Scientist: The landmark of this site is a methionine on a helix of the target, a Rho-binding antiterminator from Flammeovirga, possibly just one domain of it. The binder is an antibody Fv. Here are the sequences we need.

Target: MSENKNYKPIACATYDQYEIWAMHGTLLHFQLKNREIEAKIKTLIVEEKVEYAVLDNTEKVRLDEIVEVKEVKI

Starting antibody, VH and VL: VH: QVQLQETGGGLVQPGGSMKISCVTSGFTFDVPWLSWVRQSPGKGLEWVAEIQNYFNGYTTYYAPSVKGRFTVSRDDSQNMVYLQMNNLRAEDTGIYYCAQLRLRSKAMAYWGQGTTVTVSS VL: DIVLTQTPLTLPVSPGQRATISCRASQSVLYYGNNRVNWYQQKPGQPPKLLVHAYNRLASGVPARFSGSGSGTDFTLTIHPVEPEDFATYYCQQSSNYPYTFGGGTKLEIK

Predicted starting complex, target first:
């Protein structure tokens, strides 16, 4: 369960970037408030009016909980 | 680079059947939602069918004008989308495009060049 | 079904001028607070090309002389200044509810 907050939709440009990364299978570093994740985005979904990234590590992450995303350079 | 290419169009008699295909490249195919859109001089642009991705259960939707006659499907392993068209009518004549949808806006961001379907005696 | 009515059907303009194309929806096109109206350009022998999505967001690579605006059920595509390559047919489209629907088109012609 996310921290006790209503979902706030993210900017369209940010959503579009996430979609592009999902289409290309880009490995990403996600900064959340209290943790970091290294994963690829499989797709973006909406459940009960909340937007999520579905990650290849099986997690669903609310898009409004993501602080920063960077491409992982190999 | 995202690319879509339709094939399989041609001449068919009323009441006949035809299957058209769309091959895609330049992205991970199992992510996009895909639609078929047709265009004719009399009716302009008309959305025909949609197929969603694996994570949405491959859910399909159809325009009322084709529901029950057309079936959309996809094969993610071959990057293919198909449209099976049965009991064809003259008003089904047109250029058929496949298009990739943006996930949030559902705008048709990338289009193929189209394949022509002509339903005539 | 949501009916989109485009006006005018044909819009004669001279290069350098402003073109304004209207799209009126028969009912709301809001989906979770977002207006799902999209605009496409089509030249003869080519597929449609996305110009604007989510009513006012310019698609990648589209020149800044194109803009989308609107509120309620009334939406507008503006081209300013019109360039010679902009003479084409323009369609609005809604992606709010199934079936998705297109406007009838507006042909932008040289005056």
């Amino acid at each position: 369960m996310s921290e006790n907050k209503n979902y706030k939709p993210i900017a369209c440009a940010t959503y579009d970037q996430y979609e592009i990364w999902a289409m290309h299978g880009t490995l990403l570093h996600f900064q959340l408030k209290n943790r970091e994740i290294e994963a690829k985005i499989k797709t973006l979904i909406v459940e009960e009016k909340v937007e999520y990234a579905v990650l290849d590590n099986t997690e669903k992450v609310r898009l409004d909980e993501i602080v920063e995303v960077k491409e992982v350079k190999i | 680079q995202v690319q879509l290419q339709e094939t399989g169009g041609g001449l068919v008699q009323p009441g006949g059947s035809m299957k058209i295909s769309c091959v895609t490249s330049g992205f991970t195919f199992d992510v996009p939602w895909l639609s078929w859109v047709r265009q004719s001089p009399g009716k302009g642009l008309e959305w025909v069918a949609e197929i969603q991705n694996y994570f949405n259960g491959y859910t399909t939707y159809y325009a009322p004008s084709v529901k029950g006659r057309f079936t959309v499907s996809r094969d993610d392993s071959q990057n293919m989308v198909y449209l099976q068209m049965n009991n064809l009518r003259a008003e089904d004549t047109g250029i058929y495009y496949c298009a990739q949808l943006r996930l949030r806006s559902k705008a048709m961001a990338y289009w193929g060049q189209g394949t022509t379907v002509t339903v005539s005696s | 079904d949501i009916v989109l009515t485009q006006t005018p059907l044909t819009l004669p303009v001279s290069p350098g001028q402003r073109a304004t194309i209207s799209c009126r929806a028969s009912q709301s096109v809001l989906y979770y607070g977002n207006n799902r109206v999209n605009w496409y350009q089509q030249k003869p022998g080519q597929p449609p090309k996305l110009l604007v999505h989510a009513y006012n967001r310019l698609a990648s690579g589209v020149p800044a002389r194109f803009s989308g605006s609107g509120s309620g059920t009334d939406f507008t595509l503006t081209i300013h200044p019109v360039e010679p390559e902009d003479f084409a047919t323009y369609y609005c489209q809604q992606s709010s509810n199934y079936p998705y629907t297109f406007g009838g088109g507006t042909k932008l012609e040289i005056k």

Colleague: Numbering runs sequentially along each chain shown, so it isn't an antibody scheme. H: and L: mark the antibody chains, and residues without a prefix belong to the target. The structures and binding outcomes we discuss all come from a structure prediction model; none has been measured.

Scientist: So the methionine is M23. What holds the starting design there?

Colleague: In the model, H:F27 rests against M23 and H:T28 hydrogen-bonds to its backbone. Beside it, H:R102 pairs with D16 and E19, while H:R104 forms a salt bridge with E51. H:F55 and H:N53 reach the strand at K42 and T43, and the light chain adds L:Y32 at K49 and L:R57 at C12, A13 and D16.

Scientist: Take H:F55L/L:Y32H first. H:F55, in CDR-H2, lies against K42 and T43; L:Y32, in CDR-L1, lies against K49. What happens?

Colleague: The pair is predicted to be harmful. The model gives no trustworthy placement for either new side chain. Both mutations replace a large aromatic ring with something smaller, which may weaken the contact with the strand and K49, but the two effects can't be separated.

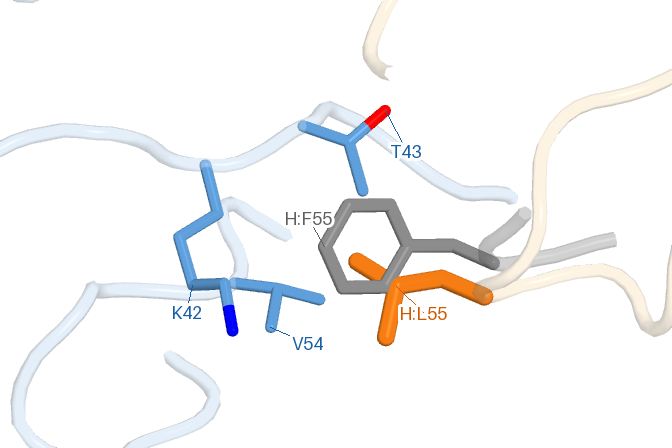
Close-up of H:F55L, with the old side chain in gray, the new one in orange and target residues K42, T43 and V54 in blue. The close-ups each come from a single predicted structure, whose polar contacts are dashed; a bond that most other predictions lack is treated as absent in the text.

Scientist: Next, H:R104V/L:R57V. H:R104, in CDR-H3, bonds to the backbone of I10, touches Y15 and bridges to E51. L:R57, in CDR-L2, covers C12 and A13 and bridges to D16.

Colleague: This variant, too, is predicted to be harmful, with no reliable new contacts to read. Valine carries no charge, so E51 and D16 probably both lose their partners.

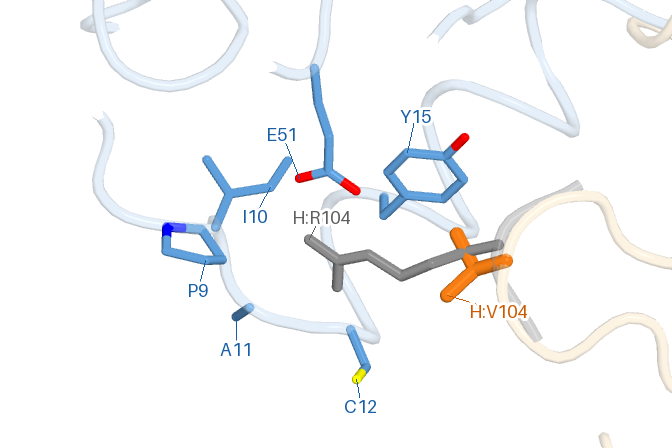
Close-up of H:R104V, laid onto the earlier design's pose, with target residues P9, I10, A11, C12, Y15 and E51.

Scientist: And H:N53H/H:F55E? Both sit in CDR-H2. H:N53 hydrogen-bonds to T43, next to the H:F55 contact with K42 and T43.

Colleague: Predicted to be harmful again, and the pose is too uncertain to show what replaces those contacts. Glutamate might have attracted K42, but it gives up the ring's broad nonpolar surface, a likely part of the cost. What histidine contributes is hidden by the pairing.

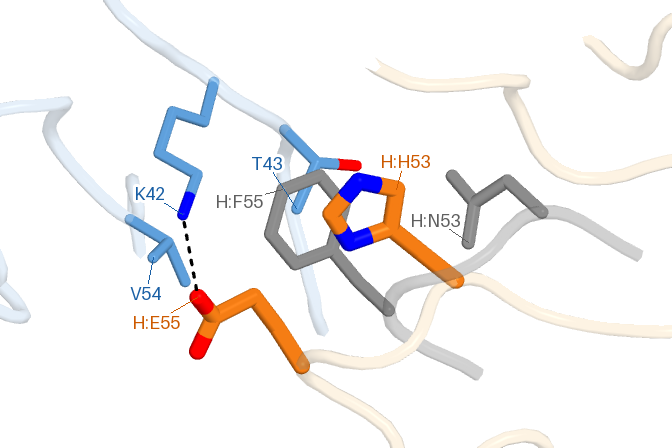
Close-up of H:F55E and H:N53H, with target residues K42, T43 and V54.

Scientist: What about gentler changes, H:N53T/H:R102K? Here H:N53 bonds to T43, and H:R102, in CDR-H3, bridges to both D16 and E19.

Colleague: Even these are predicted to be harmful. Lysine keeps the positive charge and threonine can still hydrogen-bond, so simple chemistry doesn't explain the result, and the model offers no dependable new contacts. The starting design is still the current lead.

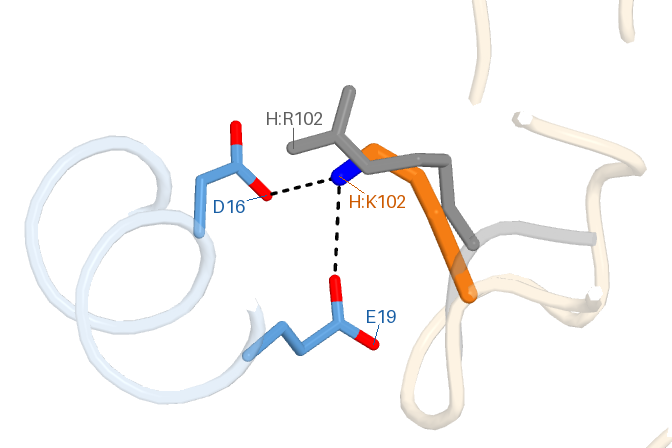
Close-up of H:R102K, with target residues D16 and E19.

Scientist: Then three at once: H:R102L/H:L103Y/L:Y32R. H:R102 bridges to D16 and E19. H:L103 touches Y15 and E19, and its backbone bonds to E19. L:Y32 sits on K49.

Colleague: The model expects the triple variant to be harmful, and it can't place the new residues with confidence. Leucine can't pair with the two acids, and an arginine near K49 sets like charges close together. Either could contribute; the variant doesn't tell us how much.

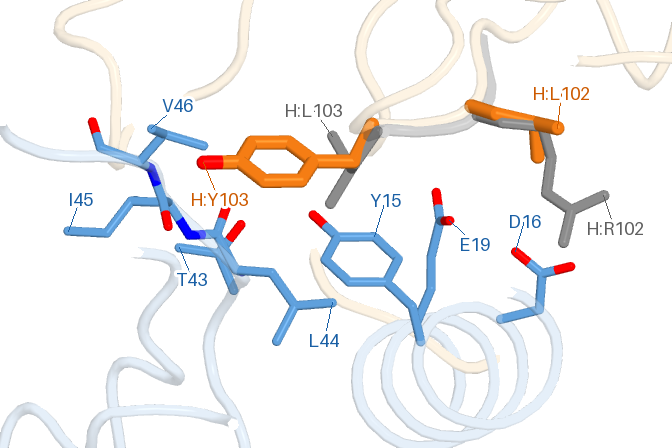
Close-up of H:L103Y and H:R102L, laid onto the earlier design's pose, with target residues Y15, D16, E19, T43, L44, I45 and V46.

Scientist: A single mutation now: H:L101A, in CDR-H3. The leucine only grazes E19.

Colleague: It is predicted to be neutral. Alanine grazes E19 in the same way, so there was probably little contact to lose. The mutation isn't carried forward.

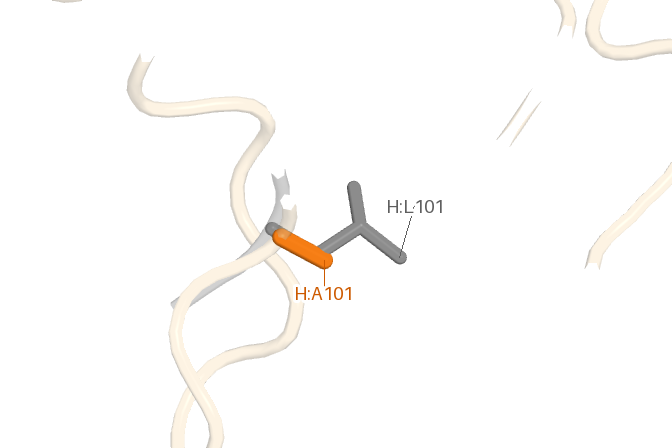
Close-up of H:L101A, where no target residue is close enough to be drawn.

Scientist: H:N53L, alone. What becomes of the hydrogen bond to T43?

Colleague: The variant is predicted to be harmful, and this time nothing else changed, so the loss belongs to position 53. The leucine has no settled position in the model. Its side chain can't hydrogen-bond, which fits the loss of a polar link to T43.

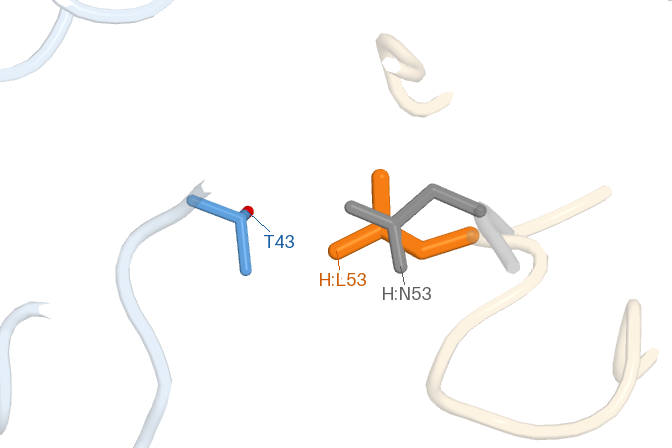
Close-up of H:N53L, laid onto the earlier design's pose, with target residue T43.

Scientist: And an aromatic there, with a second mutation: H:N53F/H:L103Y? H:N53 bonds to T43; H:L103 touches Y15 and E19 and holds E19 through its backbone.

Colleague: That combination is predicted to be harmful, without a pose worth interpreting. Phenylalanine, like leucine, has no side-chain group to bond with T43. Whether tyrosine at 103 adds to the damage stays open.

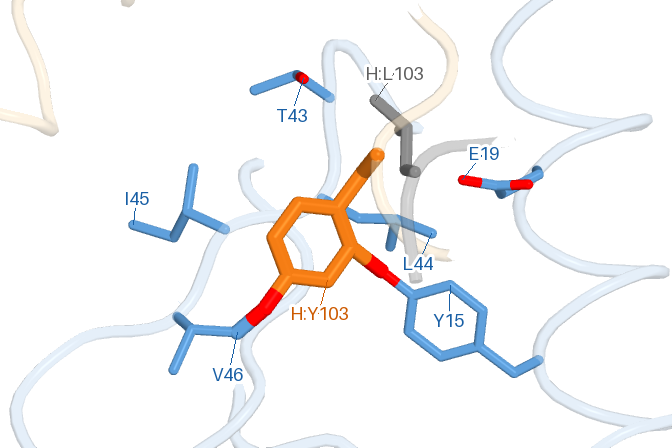
Close-up of H:L103Y, with target residues Y15, E19, T43, L44, I45 and V46.

Scientist: L:S96N, in CDR-L3, is odd, because that serine has no steady contact with the target.

Colleague: It is predicted to be helpful, so L:S96N joins the current lead. The asparagine doesn't touch the target steadily either. What changes is L:Y32, which now reaches P9 and E51 and hydrogen-bonds to the backbone of K49, in place of its earlier packing there. The contacts don't show how position 96 brings that about.

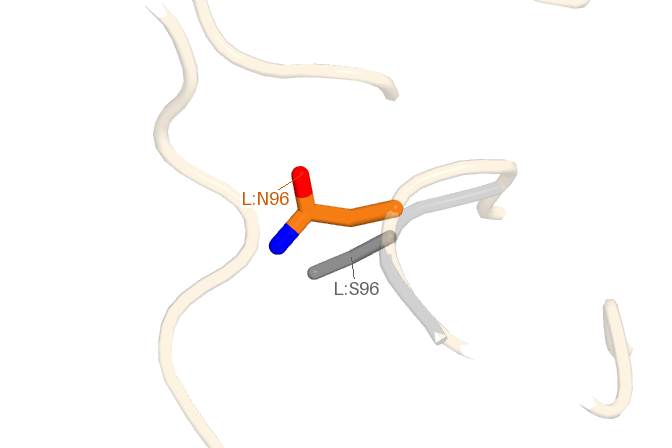
Close-up of L:S96N, where no target residue is close enough to be drawn.

Scientist: On that lead, try H:G26L/H:V31L/H:R104Y. H:G26 has no steady contact, H:V31 only brushes A22, M23, K42 and T43, and H:R104 holds I10, Y15 and E51. The first two are in CDR-H1.

Colleague: Predicted to be strongly harmful, with the new side chains left unplaced. Tyrosine has no positive charge to offer E51, a plausible part of the problem. The two leucines can't be judged from this variant.

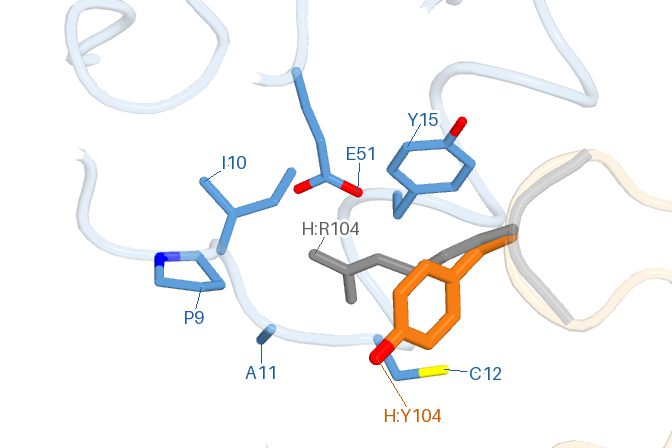
Close-up of H:R104Y, laid onto the earlier design's pose, with target residues P9, I10, A11, C12, Y15 and E51.

Scientist: H:F27Y/H:R104T, then. H:F27 sits against M23, and H:R104 has the same three partners as before.

Colleague: Again the prediction is strongly harmful, and no new contact can be trusted. Threonine is short and uncharged, so the bridge to E51 is probably gone. Tyrosine at 27 may be innocent or not; the pair doesn't say.

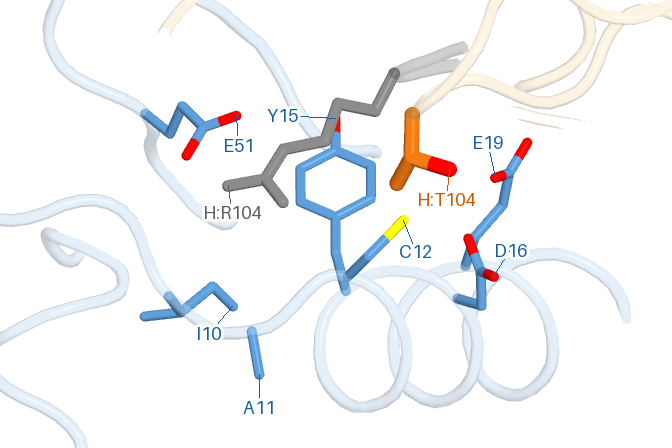
Close-up of H:R104T, laid onto the earlier design's pose, with target residues I10, A11, C12, Y15, D16, E19 and E51.

Scientist: And the neighbours H:R102N/H:L103F? In the current lead H:R102 still bridges to D16 and E19, while H:L103 touches Y15, E19 and L44, with its backbone bonded to E19.

Colleague: This one is predicted to be strongly harmful as well, with no firm pose. Asparagine is neutral and can't form either salt bridge, which may explain some of the drop. The current lead still differs from the start only by L:S96N.

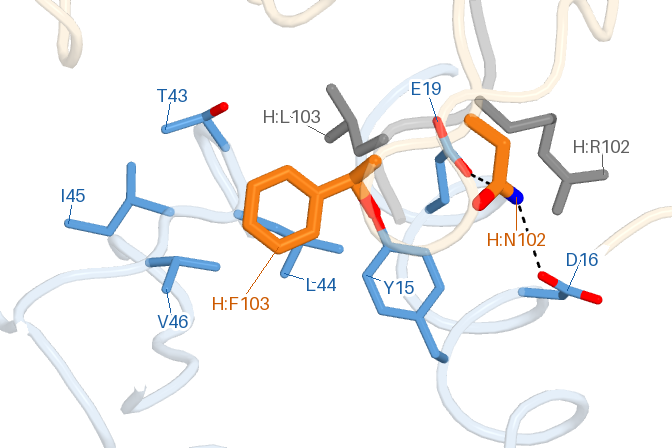
Close-up of H:L103F and H:R102N, with target residues Y15, D16, E19, T43, L44, I45 and V46.

Scientist: Three rings next: H:F55W/L:Y32F/L:R57Y. H:F55 now touches K42, T43 and V54. L:Y32 touches P9 and E51 and bonds to the backbone of K49, and L:R57 covers C12 and A13.

Colleague: Together they are predicted to be helpful, and all three enter the current lead. H:W55 stays on K42 and T43, L:F32 spreads over P9, V46, K49 and E51, and L:Y57 keeps C12. The salt bridge from H:R102 to D16 disappears. Aromatic surface may suit these patches, but no single mutation can take the credit.

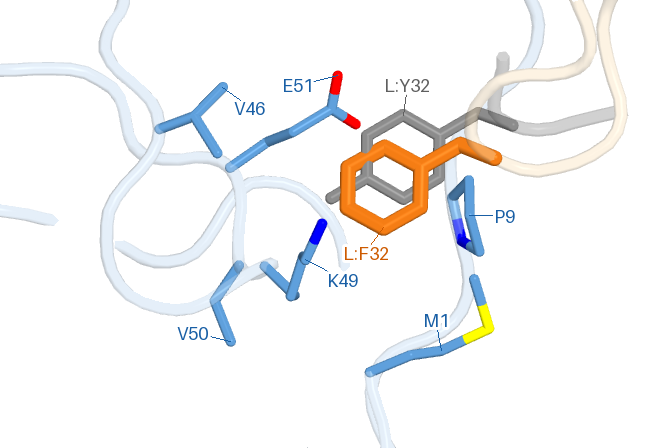
Close-up of L:Y32F, with target residues M1, P9, V46, K49, V50 and E51.

Scientist: Back to the methionine with H:T28I. H:T28 pairs backbone to backbone with M23, adds a side-chain bond to the M23 backbone and lies against M23.

Colleague: Here it is predicted to be neutral, so the threonine stays. Isoleucine keeps the backbone pairing and the contact with M23 but loses the side-chain hydrogen bond. Its extra nonpolar surface may simply offset that loss.

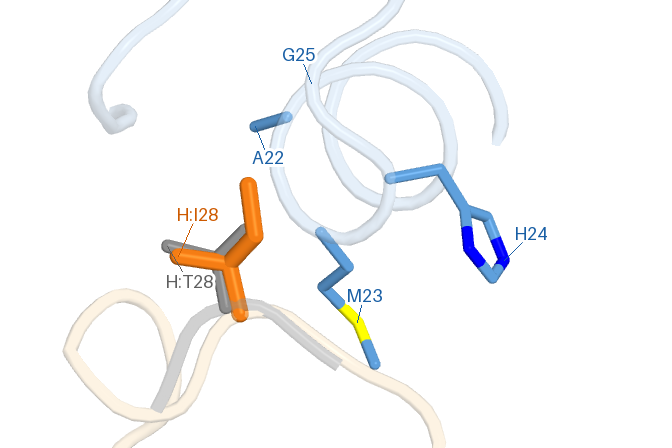
Close-up of H:T28I, with target residues A22, M23, H24 and G25.

Scientist: H:P32F/H:R102M? H:P32, in CDR-H1, has no steady contact, and H:R102 now only skims D16, E19, I20 and M23.

Colleague: The pair is predicted to be helpful, and both mutations are carried forward. H:F32 settles against E19 and M23, while H:M102 only skims D16 and E19. H:V31 also gains contact with T43 and a backbone hydrogen bond to it. The new ring probably adds nonpolar contact at M23, though the pair doesn't isolate its effect.

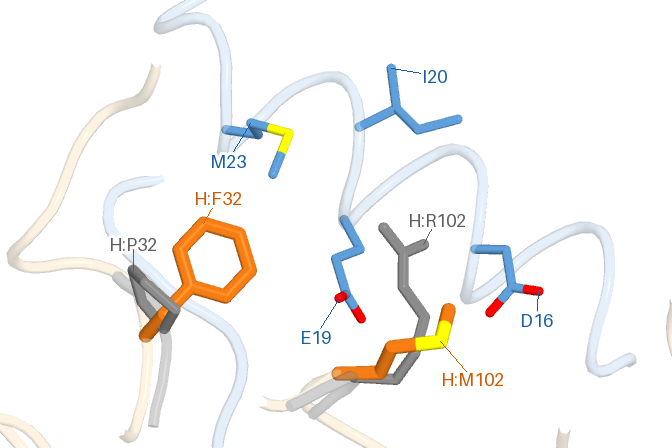
Close-up of H:R102M and H:P32F, with target residues D16, E19, I20 and M23.

Scientist: Could a larger ring do more at M23? H:F27W/H:N53D changes H:F27, which rests on M23, and H:N53, which bonds to T43.

Colleague: It is predicted to be strongly harmful. H:W27 does touch both M23 and H24, but H:D53 merely brushes T43. H:V31 loses A22 and its bond to T43, and H:F32 lets go of E19. The tryptophan's added contact evidently doesn't make up for the rest, though the two mutations remain entangled.

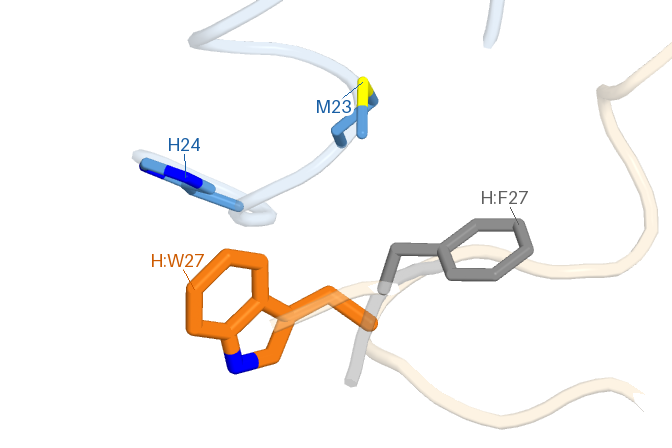
Close-up of H:F27W, with target residues M23 and H24.

Scientist: H:T28I once more, now that H:F32 and H:M102 are in place? H:T28 still has its backbone pairing and side-chain bond to M23.

Colleague: In this setting it is predicted to be helpful, and it joins the current lead. H:I28 keeps the backbone pairing and lies against M23 and H24. The added nonpolar contact may be worth more here than the lost side-chain bond, so the same mutation depends on its surroundings.

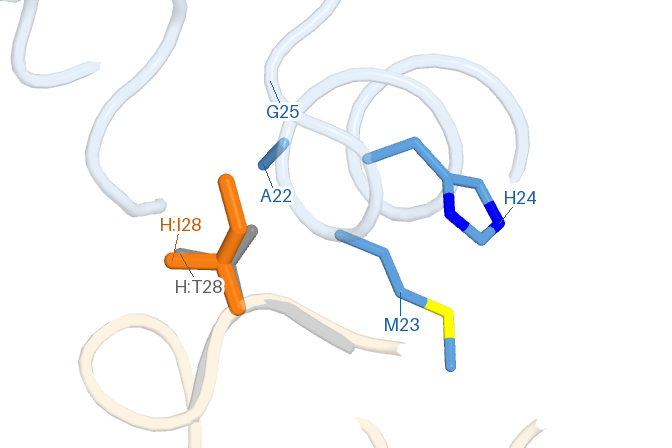
Close-up of H:T28I in the later lead, with target residues A22, M23, H24 and G25.

Scientist: And H:Y110I, in CDR-H3? That tyrosine also sits against M23.

Colleague: Alone, it is predicted to be strongly harmful. Isoleucine makes no steady contact with the target. It is smaller and lacks the ring, a likely reason M23 loses its partner, although one lost contact may not account for so large a drop.

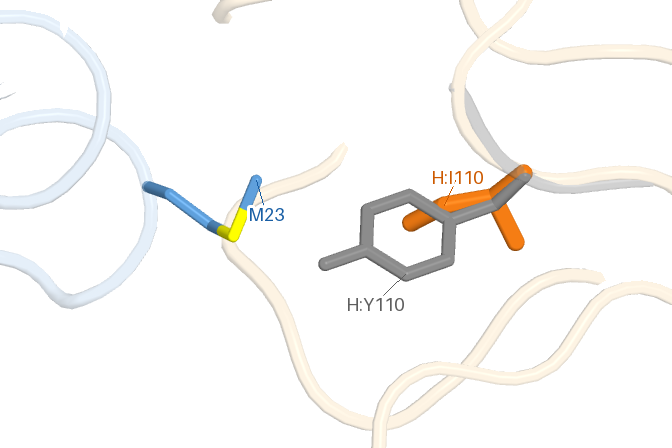
Close-up of H:Y110I, with target residue M23.

Scientist: That was the last variant. Which design is best overall?

Colleague: The lead that took in H:T28I. It carries H:T28I/H:P32F/H:F55W/H:R102M and L:Y32F/L:R57Y/L:S96N, and is predicted to bind far better than the start. Whether it really binds is unknown.

Final antibody, VH and VL: VH: QVQLQETGGGLVQPGGSMKISCVTSGFIFDVFWLSWVRQSPGKGLEWVAEIQNYWNGYTTYYAPSVKGRFTVSRDDSQNMVYLQMNNLRAEDTGIYYCAQLMLRSKAMAYWGQGTTVTVSS VL: DIVLTQTPLTLPVSPGQRATISCRASQSVLYFGNNRVNWYQQKPGQPPKLLVHAYNYLASGVPARFSGSGSGTDFTLTIHPVEPEDFATYYCQQSNNYPYTFGGGTKLEIK

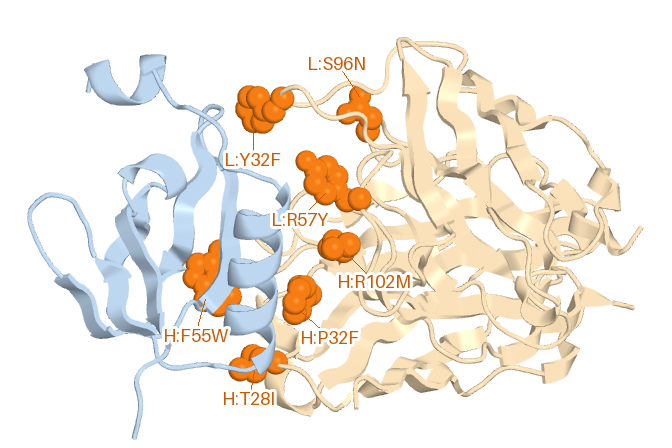
The whole final complex, with the target in pale blue, the binder in pale orange and the side chains that differ from the start as orange spheres.

Scientist: So what does this target want from a binder?

Colleague: Around M23, the predictions favor nonpolar and aromatic side chains. H:F27, H:I28, H:F32 and H:Y110 all meet there in the final model. The tyrosine has the clearest support, since replacing it alone was costly. Tyrosine and tryptophan at 27 failed only alongside other mutations, so phenylalanine is the safer choice rather than a proven need.

Scientist: And the polar and charged positions?

Colleague: Keep H:N53 for T43. Leucine failed there alone, and histidine, threonine, phenylalanine and aspartate failed in combinations. Keep a long, positively charged arginine at H:104 for E51, the I10 backbone and Y15; valine, tyrosine and threonine all failed, though never alone. H:102 is less clear. Lysine, leucine and asparagine failed in company, yet methionine was accepted with H:P32F once the arginine's own contacts had thinned.

Scientist: What about the remaining contacts?

Colleague: Leucine at H:103 looks worth keeping for Y15, E19 and L44, since tyrosine and phenylalanine appeared only in failing combinations. An aromatic at H:55 suits K42, T43 and V54, and one at L:32 suits P9 and K49; the smaller or charged replacements tried at either failed, always in company. L:Y57 covers C12, but its own share of the gain is unknown. L:S96N helped alone without touching the target, so a position away from the contacts can still matter.

Scientist: And what should a designer avoid?

Colleague: The predictions advise against removing the hydrogen-bonding side chain facing T43, the arginine facing E51 or the tyrosine on M23. They also favor retesting a neutral mutation after the lead changes, as H:T28I shows.